# Nanobody design against a HicB family antitoxin

This site asks a binder to cover hydrophobic side chains that lie among carboxylates, which are costly to bury without polar partners. It spans strands, helices and loops of the target, the HicB family antitoxin component of a toxin-antitoxin system. All structures and binding outcomes here are computed, and none has been tested by experiment.

Target sequence: MIKSTNIMIISGHPASVVYESEIKAFRGQFLDVNGYCDFVADSIDGLQKEGAISLTEFIETCVEEGISPFKEEDKLKAFTLRYPAWLEARLNATVAAHAISKNQFIVQLLERELVTR

Starting nanobody: QLQLVESGGGLVQAGGSLRLSCTASGFTFAMGWFRQGPGKEREFVASIYSFGGSTYYADSVKGRFTISRDNAKNTLYLQMNSLKSEDTAVYYCAAGARGFLPNIDKEKRYHYWGKGTRVTVSS

Predicted structure:
């Protein structure tokens, strides 16, 4: 398949554009939204128009539901971790062996246990 | 202006199966099934997005119903297995205008509706 991934900026937001042979049209997909915000058209002008309409409807729906329409950059959360003293030596040895911080190690443990399960 | 036409409803014995179809007059991204039983409010059954294959089901039908679609034919399907008397309802095909959001089980997210097809499950 000949497929070219192009980025258009529509209403200030990036959208990828691909040709979808199944429907014989170009499909645009906004990259920075919390959900799906897609549009189809046969032309660049059509993609701009349909993309703007789709984004407007998406934002309006998000506002009605109290949902942030756009993905935020990674925001860090913080809490104080208190742990038994016997773990300290093992934690220090482990992070030193991997050349990472305690914070990085704990985040990797959380990702391993919460995302891949 | 999008038109949706359902078919495949009928009378079936409990434990049996039916397959509903809905033909759309043009392409749409999100499609779904809703149903309204006697004396009840219309409720969400299942939904599907055209690309990526994301599907969503009401808890009451998970494992028994399978939603699918054929994008080239603009046709939505609902395979209903292990039917129960509480599945008796008019089943409506619904389609969204533009996008697909969280809370896809809300009627107000769907701009186009079919007239419905009746499913009766006898005990």
């Amino acid at each position: 398949m000949i497929k070219s991934t192009n980025i258009m900026i529509i209403s200030g937001h990036p959208a990828s554009v691909v040709y979808e042979s199944e429907i014989k049209a170009f499909r645009g997909q906004f990259l920075d939204v919390n959900g799906y915000c897609d549009f189809v058209a046969d032309s660049i002008d059509g993609l701009q128009k349909e993309g703007a309409i789709s984004l407007t409807e998406f934002i309006e729906t998000c506002v009605e539901e109290g949902i942030s329409p756009f993905k935020e950059e990674d925001k860090l959360k913080a809490f104080t971790l208190r742990y038994p003293a016997w773990l300290e030596a093992r934690l220090n040895a482990t992070v030193a062996a991997h050349a990472i911080s305690k914070n990085q190690f704990i985040v990797q443990l959380l990702e391993r246990e919460l995302v891949t399960r | 202006q999008l038109q949706l036409v359902e078919s495949g409803g009928g009378l079936v014995q409990a434990g049996g199966s039916l397959r509903l179809s809905c033909t759309a007059s043009g392409f749409t991204f999100a499609m779904g099934w809703f149903r309204q039983g006697p004396g009840k409010e219309r409720e969400f059954v299942a939904s599907i997005y055209s690309f990526g294959g994301s599907t969503y089901y009401a808890d009451s039908v998970k494992g028994r119903f399978t939603i699918s679609r054929d994008n080239a034919k603009n046709t939505l399907y609902l395979q209903m297995n292990s039917l129960k008397s509480e599945d008796t309802a008019v089943y409506y095909c619904a389609a969204g205008a533009r996008g697909f959001l969280p809370n896809i089980d809300k009627e107000k997210r769907y701009h186009y509706w079919g007239k419905g097809t009746r499913v009766t499950v006898s005990s």

Numbering is sequential along each chain, with no antibody scheme. At the start, binder F27, F29, Y49 and F51 cover the target's strands and nearby loops, while binder R98, K108 and R109 pair with helical glutamates. Each step alters the template, meaning the best design so far.

Step 1. S50→Y and P102→I together score far above the starting design. Binder S50 has no steady partner, whereas Y50 hydrogen-bonds to target E22 and rests on I23. Binder P102 only grazes target I67, while I102 lies against F58, T61 and I67. The pose shifts, and binder G99 gains a backbone hydrogen bond with target D38. Better surface burial probably helps, though this step cannot divide the credit. Both substitutions enter the template.

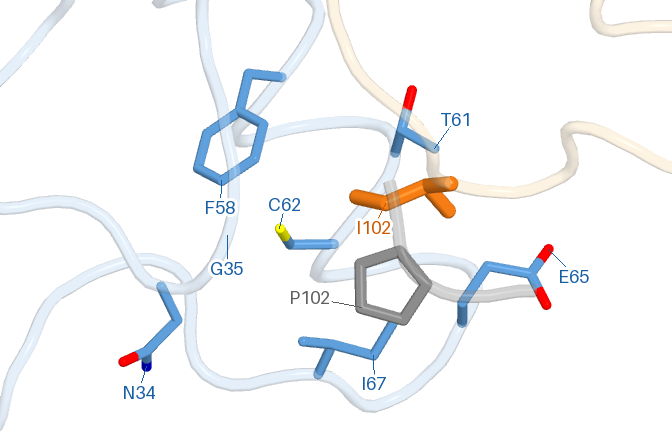
Binder P102→I near target F58, T61 and I67, with the old side chain gray, the new one orange and target residues blue. Each close-up shows one of several predicted models, with close polar atoms joined by dashes; the text follows the consensus of the predictions, so the two can differ.

Step 2. D105→S scores about level with the template. Neither side chain holds a contact with the target from this position in the binder's third loop, so the charge appears to matter little. D105 stays.

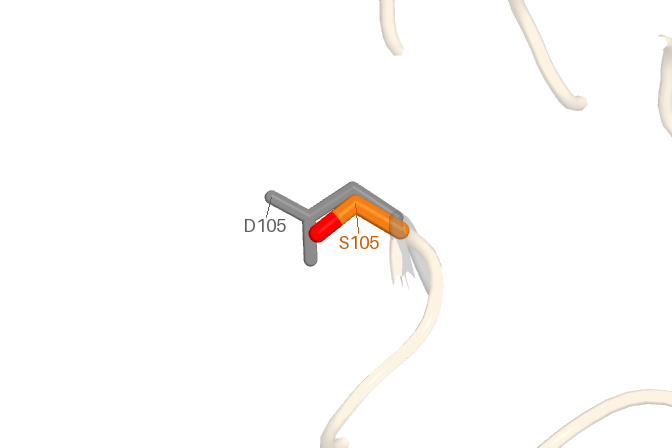
Binder D105→S, with no target residue near enough to draw.

Step 3. I102→W is predicted to bind more weakly. The tryptophan keeps target F58 and I67, reaches N34 and V115, and hydrogen-bonds to the N34 backbone, but loses T61. The broad indole may fit this patch less well than a compact aliphatic group, despite its longer reach. I102 stays.

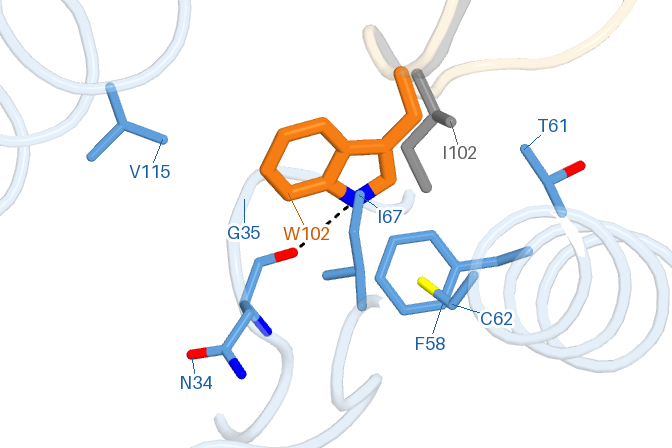
Binder I102→W near target N34, F58, I67 and V115, with the old binder laid onto the new pose.

Step 4. F29→H is disfavored by the calculation. Either ring in the binder's first loop lies against target strand residues D38, F39 and V40, so the contacts do not explain the loss. Polar histidine may simply cost more to bury there. The template keeps F29.

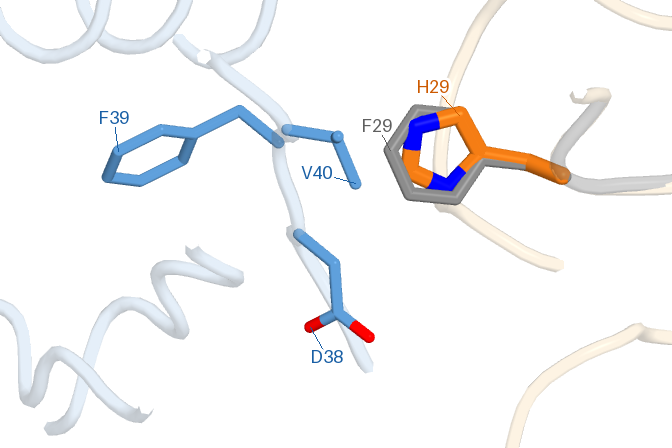
Binder F29→H beside target D38, F39 and V40, with the old binder superposed on the new pose.

Step 5. F51→D leaves predicted binding about the same. Binder F51 touches target E20 and R27, while the aspartate finds no steady partner. Neighboring binder Y50 may compensate, moving its hydrogen bond from target E22 to E20 and settling against R27. The substitution is not carried forward.

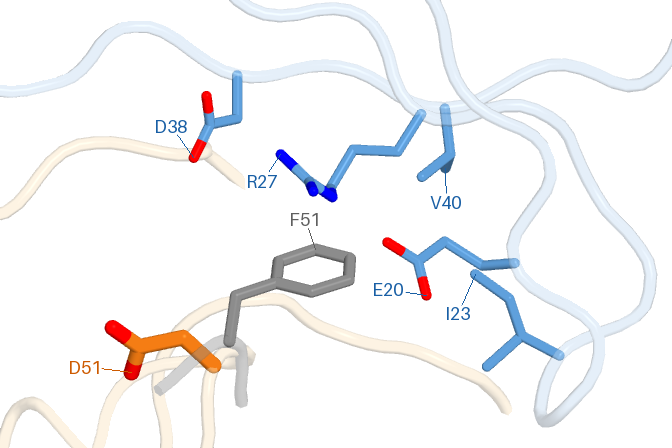
Binder F51→D near target E20, R27 and D38.

Step 6. G99→Y with F100→M gives a far poorer predicted binder. Binder Y99 preserves the backbone bond with target D38 and adds packing against Y36 and D38. Binder M100 keeps the phenylalanine's contacts with target E57 and F58 but loses T61, and binder R98 shifts its packing from target E57 to S54. Crowding at 99, loss of the ring at 100, or both could be responsible. Neither is kept.

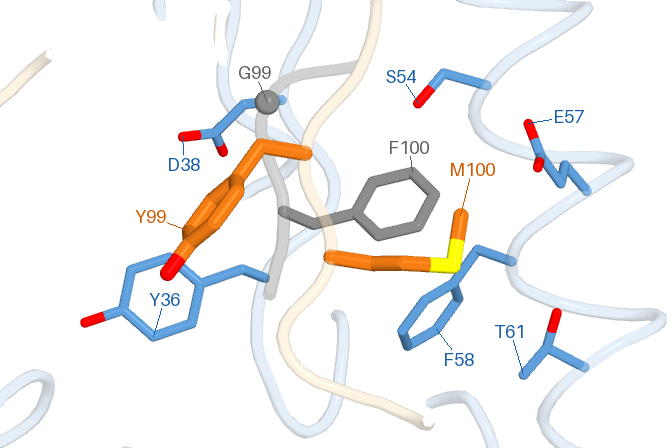
Binder G99→Y and F100→M near target Y36, D38, E57 and F58, with the old binder laid onto the new pose.

Step 7. F51→M with G99→W scores far below the template. Binder M51 meets target E20 and R27 as phenylalanine does. Binder W99 loses the backbone bond with target D38 and only brushes its surroundings. The pose shifts, and binder F100 and I102 both leave target T61. This suggests there is too little room for tryptophan, although its effect is not isolated. The template stands.

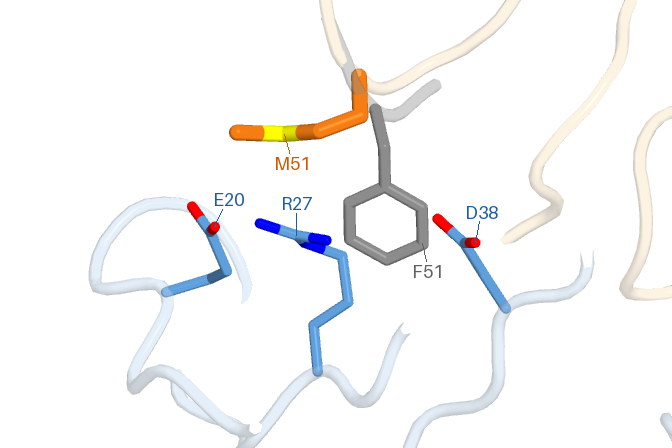
Binder F51→M near target E20, R27 and D38, with the old binder superposed on the new pose.

Step 8. F100→E is predicted to impair binding greatly. The phenylalanine lies along target helix residues E57, F58 and T61, whereas the glutamate packs only against F58 and brings its negative charge close to E57. Binder I102 also loses target I67. Repulsion and lost hydrophobic cover are the likely causes, and F100 stays.

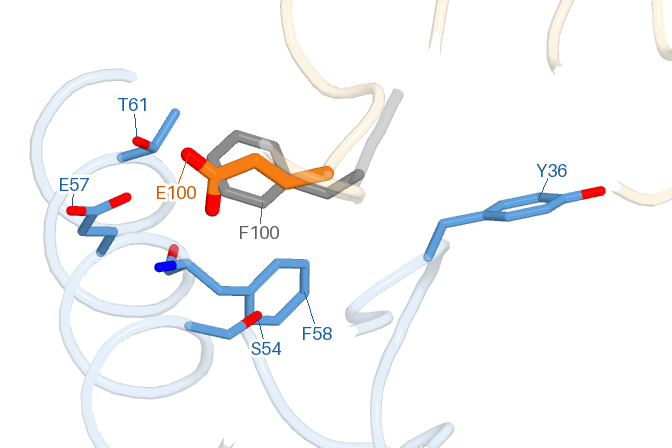
Binder F100→E beside target E57, F58 and T61.

Step 9. G52→D is predicted to bind more tightly. Glycine makes no steady contact from the binder's second loop, but aspartate touches target Y36 and hydrogen-bonds to it. Binder F51 also gains target D38. A carboxylate can apparently suit even this acidic site when it meets a hydrogen-bond donor such as tyrosine. D52 joins the template.

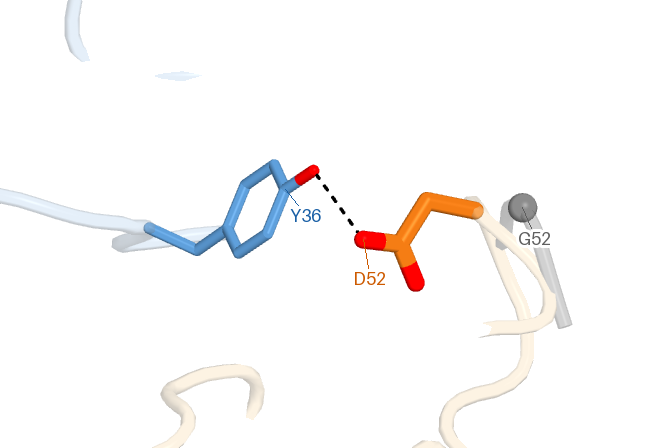
Binder G52→D beside target Y36.

Step 10. D105→S, now on the updated template, makes no clear difference to predicted binding. Position 105 again has no steady contact. Binder K106, K108 and R109 gain salt bridges to target E64 or E65, while binder F51 loses target D38. Such ion pairs may add little when water competes for them. The template is unchanged.

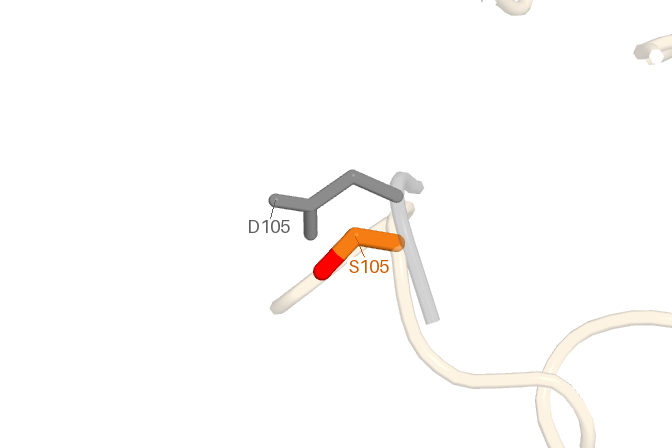
Binder D105→S, with no target residue within drawing range.

Step 11. H111→S is neither favored nor disfavored by the calculation. Neither residue engages the target steadily from the end of the binder's third loop, which fits the neutral result. H111 stays.

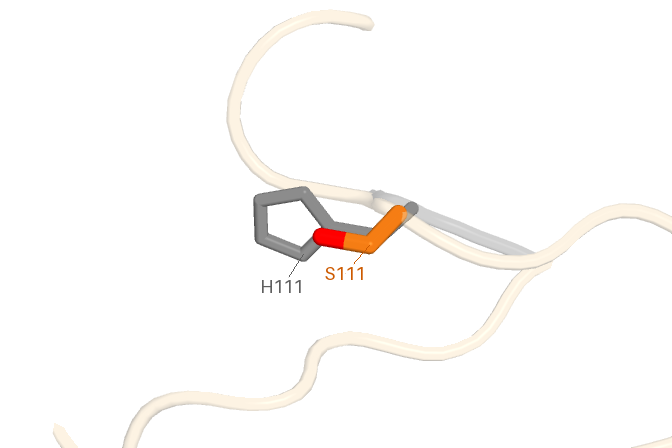
Binder H111→S, with no target residue close enough to show.

Step 12. Y50→A scores below the template. Alanine gives up both the hydrogen bond to target E22 and the packing against I23, and binder F51 loses target D38. The tyrosine thus contributes in its own right, probably because its hydroxyl and ring suit adjacent acidic and aliphatic residues. Y50 is retained.

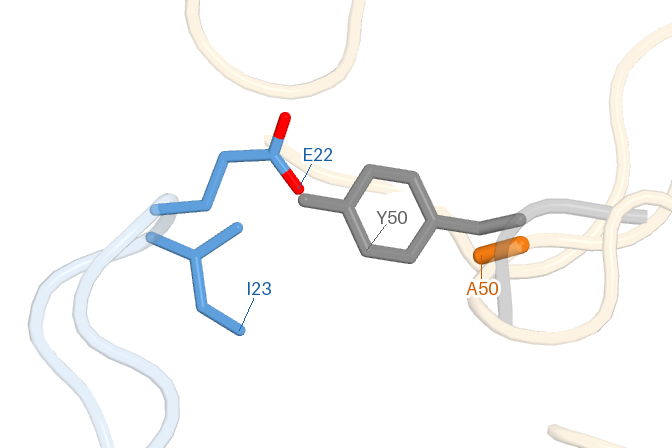
Binder Y50→A near target E22 and I23.

Step 13. D52→M with G99→K is strongly disfavored by the calculation. In the template, these positions hydrogen-bond to target Y36 and the D38 backbone, respectively. The variant cannot be placed reliably on the target, so its contacts are unknown and neither substitution can be singled out. Both are dropped.

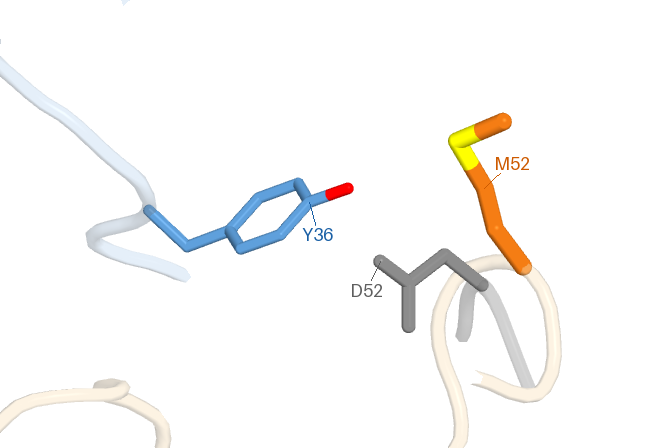
Binder D52→M near target Y36, with the variant laid onto the earlier design's pose.

Step 14. G99→H alone is predicted to bind much more weakly. The backbone bond with target D38 disappears, and the histidine instead lies against target S54, E57 and F58, bonding to the S54 backbone. Binder R98 loses its hydrogen bond to target S54 and its packing against E57. Together with the earlier variants, this suggests that a large side chain at 99 disturbs how the loop sits between strand and helix. G99 stays.

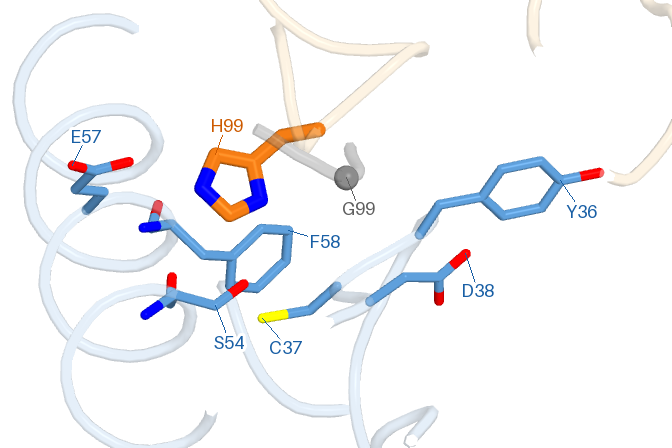
Binder G99→H among target D38, S54, E57 and F58.

Step 15. I102→F is a poorer predicted binder. Phenylalanine retains target F58, T61 and I67 but trades E65 for C62, and binder N103 stops packing against target E65. As with tryptophan, the ring's shape may be the problem, since the position remains hydrophobic. The template keeps I102.

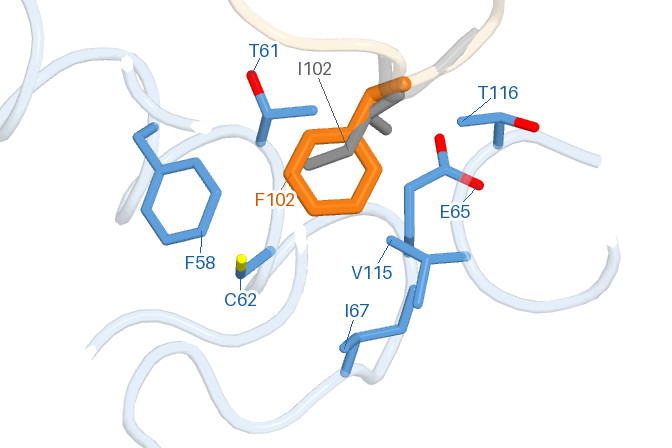
Binder I102→F near target F58, T61, C62, E65 and I67.

Step 16. I102→P, a return to the starting residue, is predicted to impair binding. Proline holds none of the isoleucine's contacts with target F58, T61, E65 and I67, and binder R98 loses its hydrogen bond to target S54. This isolates a benefit of I102, most likely from covering that patch, and the template is retained.

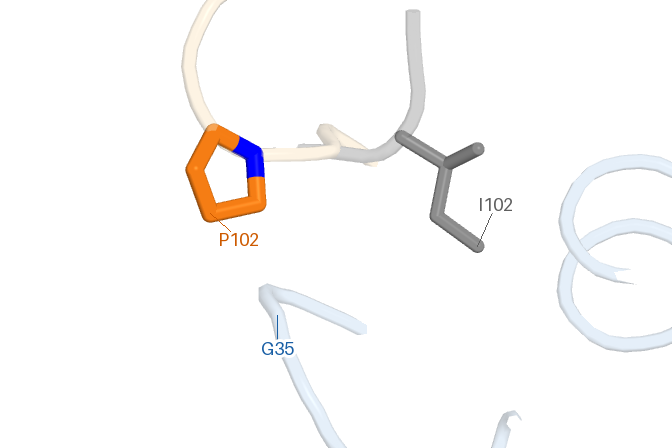
Binder I102→P near target G35, with the old binder laid onto the new pose.

The best design overall is the template from step 9, carrying S50→Y, G52→D and P102→I. It scores far above the start, and its interface is predicted with confidence.

Final nanobody: QLQLVESGGGLVQAGGSLRLSCTASGFTFAMGWFRQGPGKEREFVASIYYFDGSTYYADSVKGRFTISRDNAKNTLYLQMNSLKSEDTAVYYCAAGARGFLINIDKEKRYHYWGKGTRVTVSS

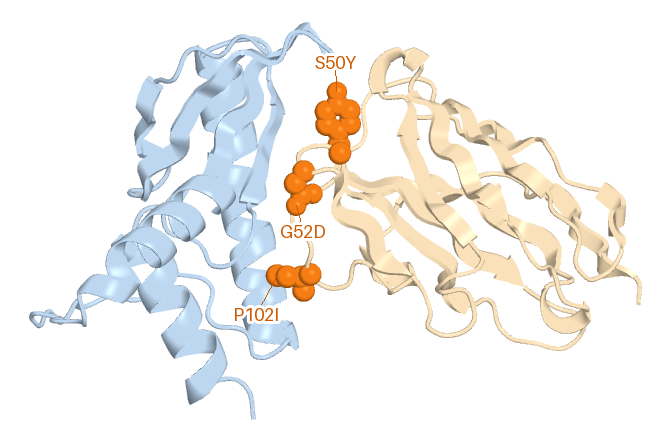
The whole final complex, with the target pale blue, the binder pale orange and the side chains from S50→Y, G52→D and P102→I as orange spheres.

The predictions favor a binder whose third loop fits closely between the target's strand and helix. That means glycine at binder 99, pairing with the backbone of target D38; phenylalanine at 100, against target E57, F58 and T61; and isoleucine at 102, against target F58, T61 and I67. Binder R98, N103 and K108 supply polar partners for the surrounding glutamates, although no substitution tests them.

Over the target's strands and loops, the predictions favor phenylalanine at binder 29, tyrosine at 50 for target E22 and I23, and aspartate at 52 for target Y36. Binder 51 tolerates aspartate, and 105 and 111 tolerate serine. The choices predicted to weaken binding are bulk at 99, glutamate at 100 beside target E57, an aromatic ring or proline at 102, histidine at 29 and trimming 50 to alanine.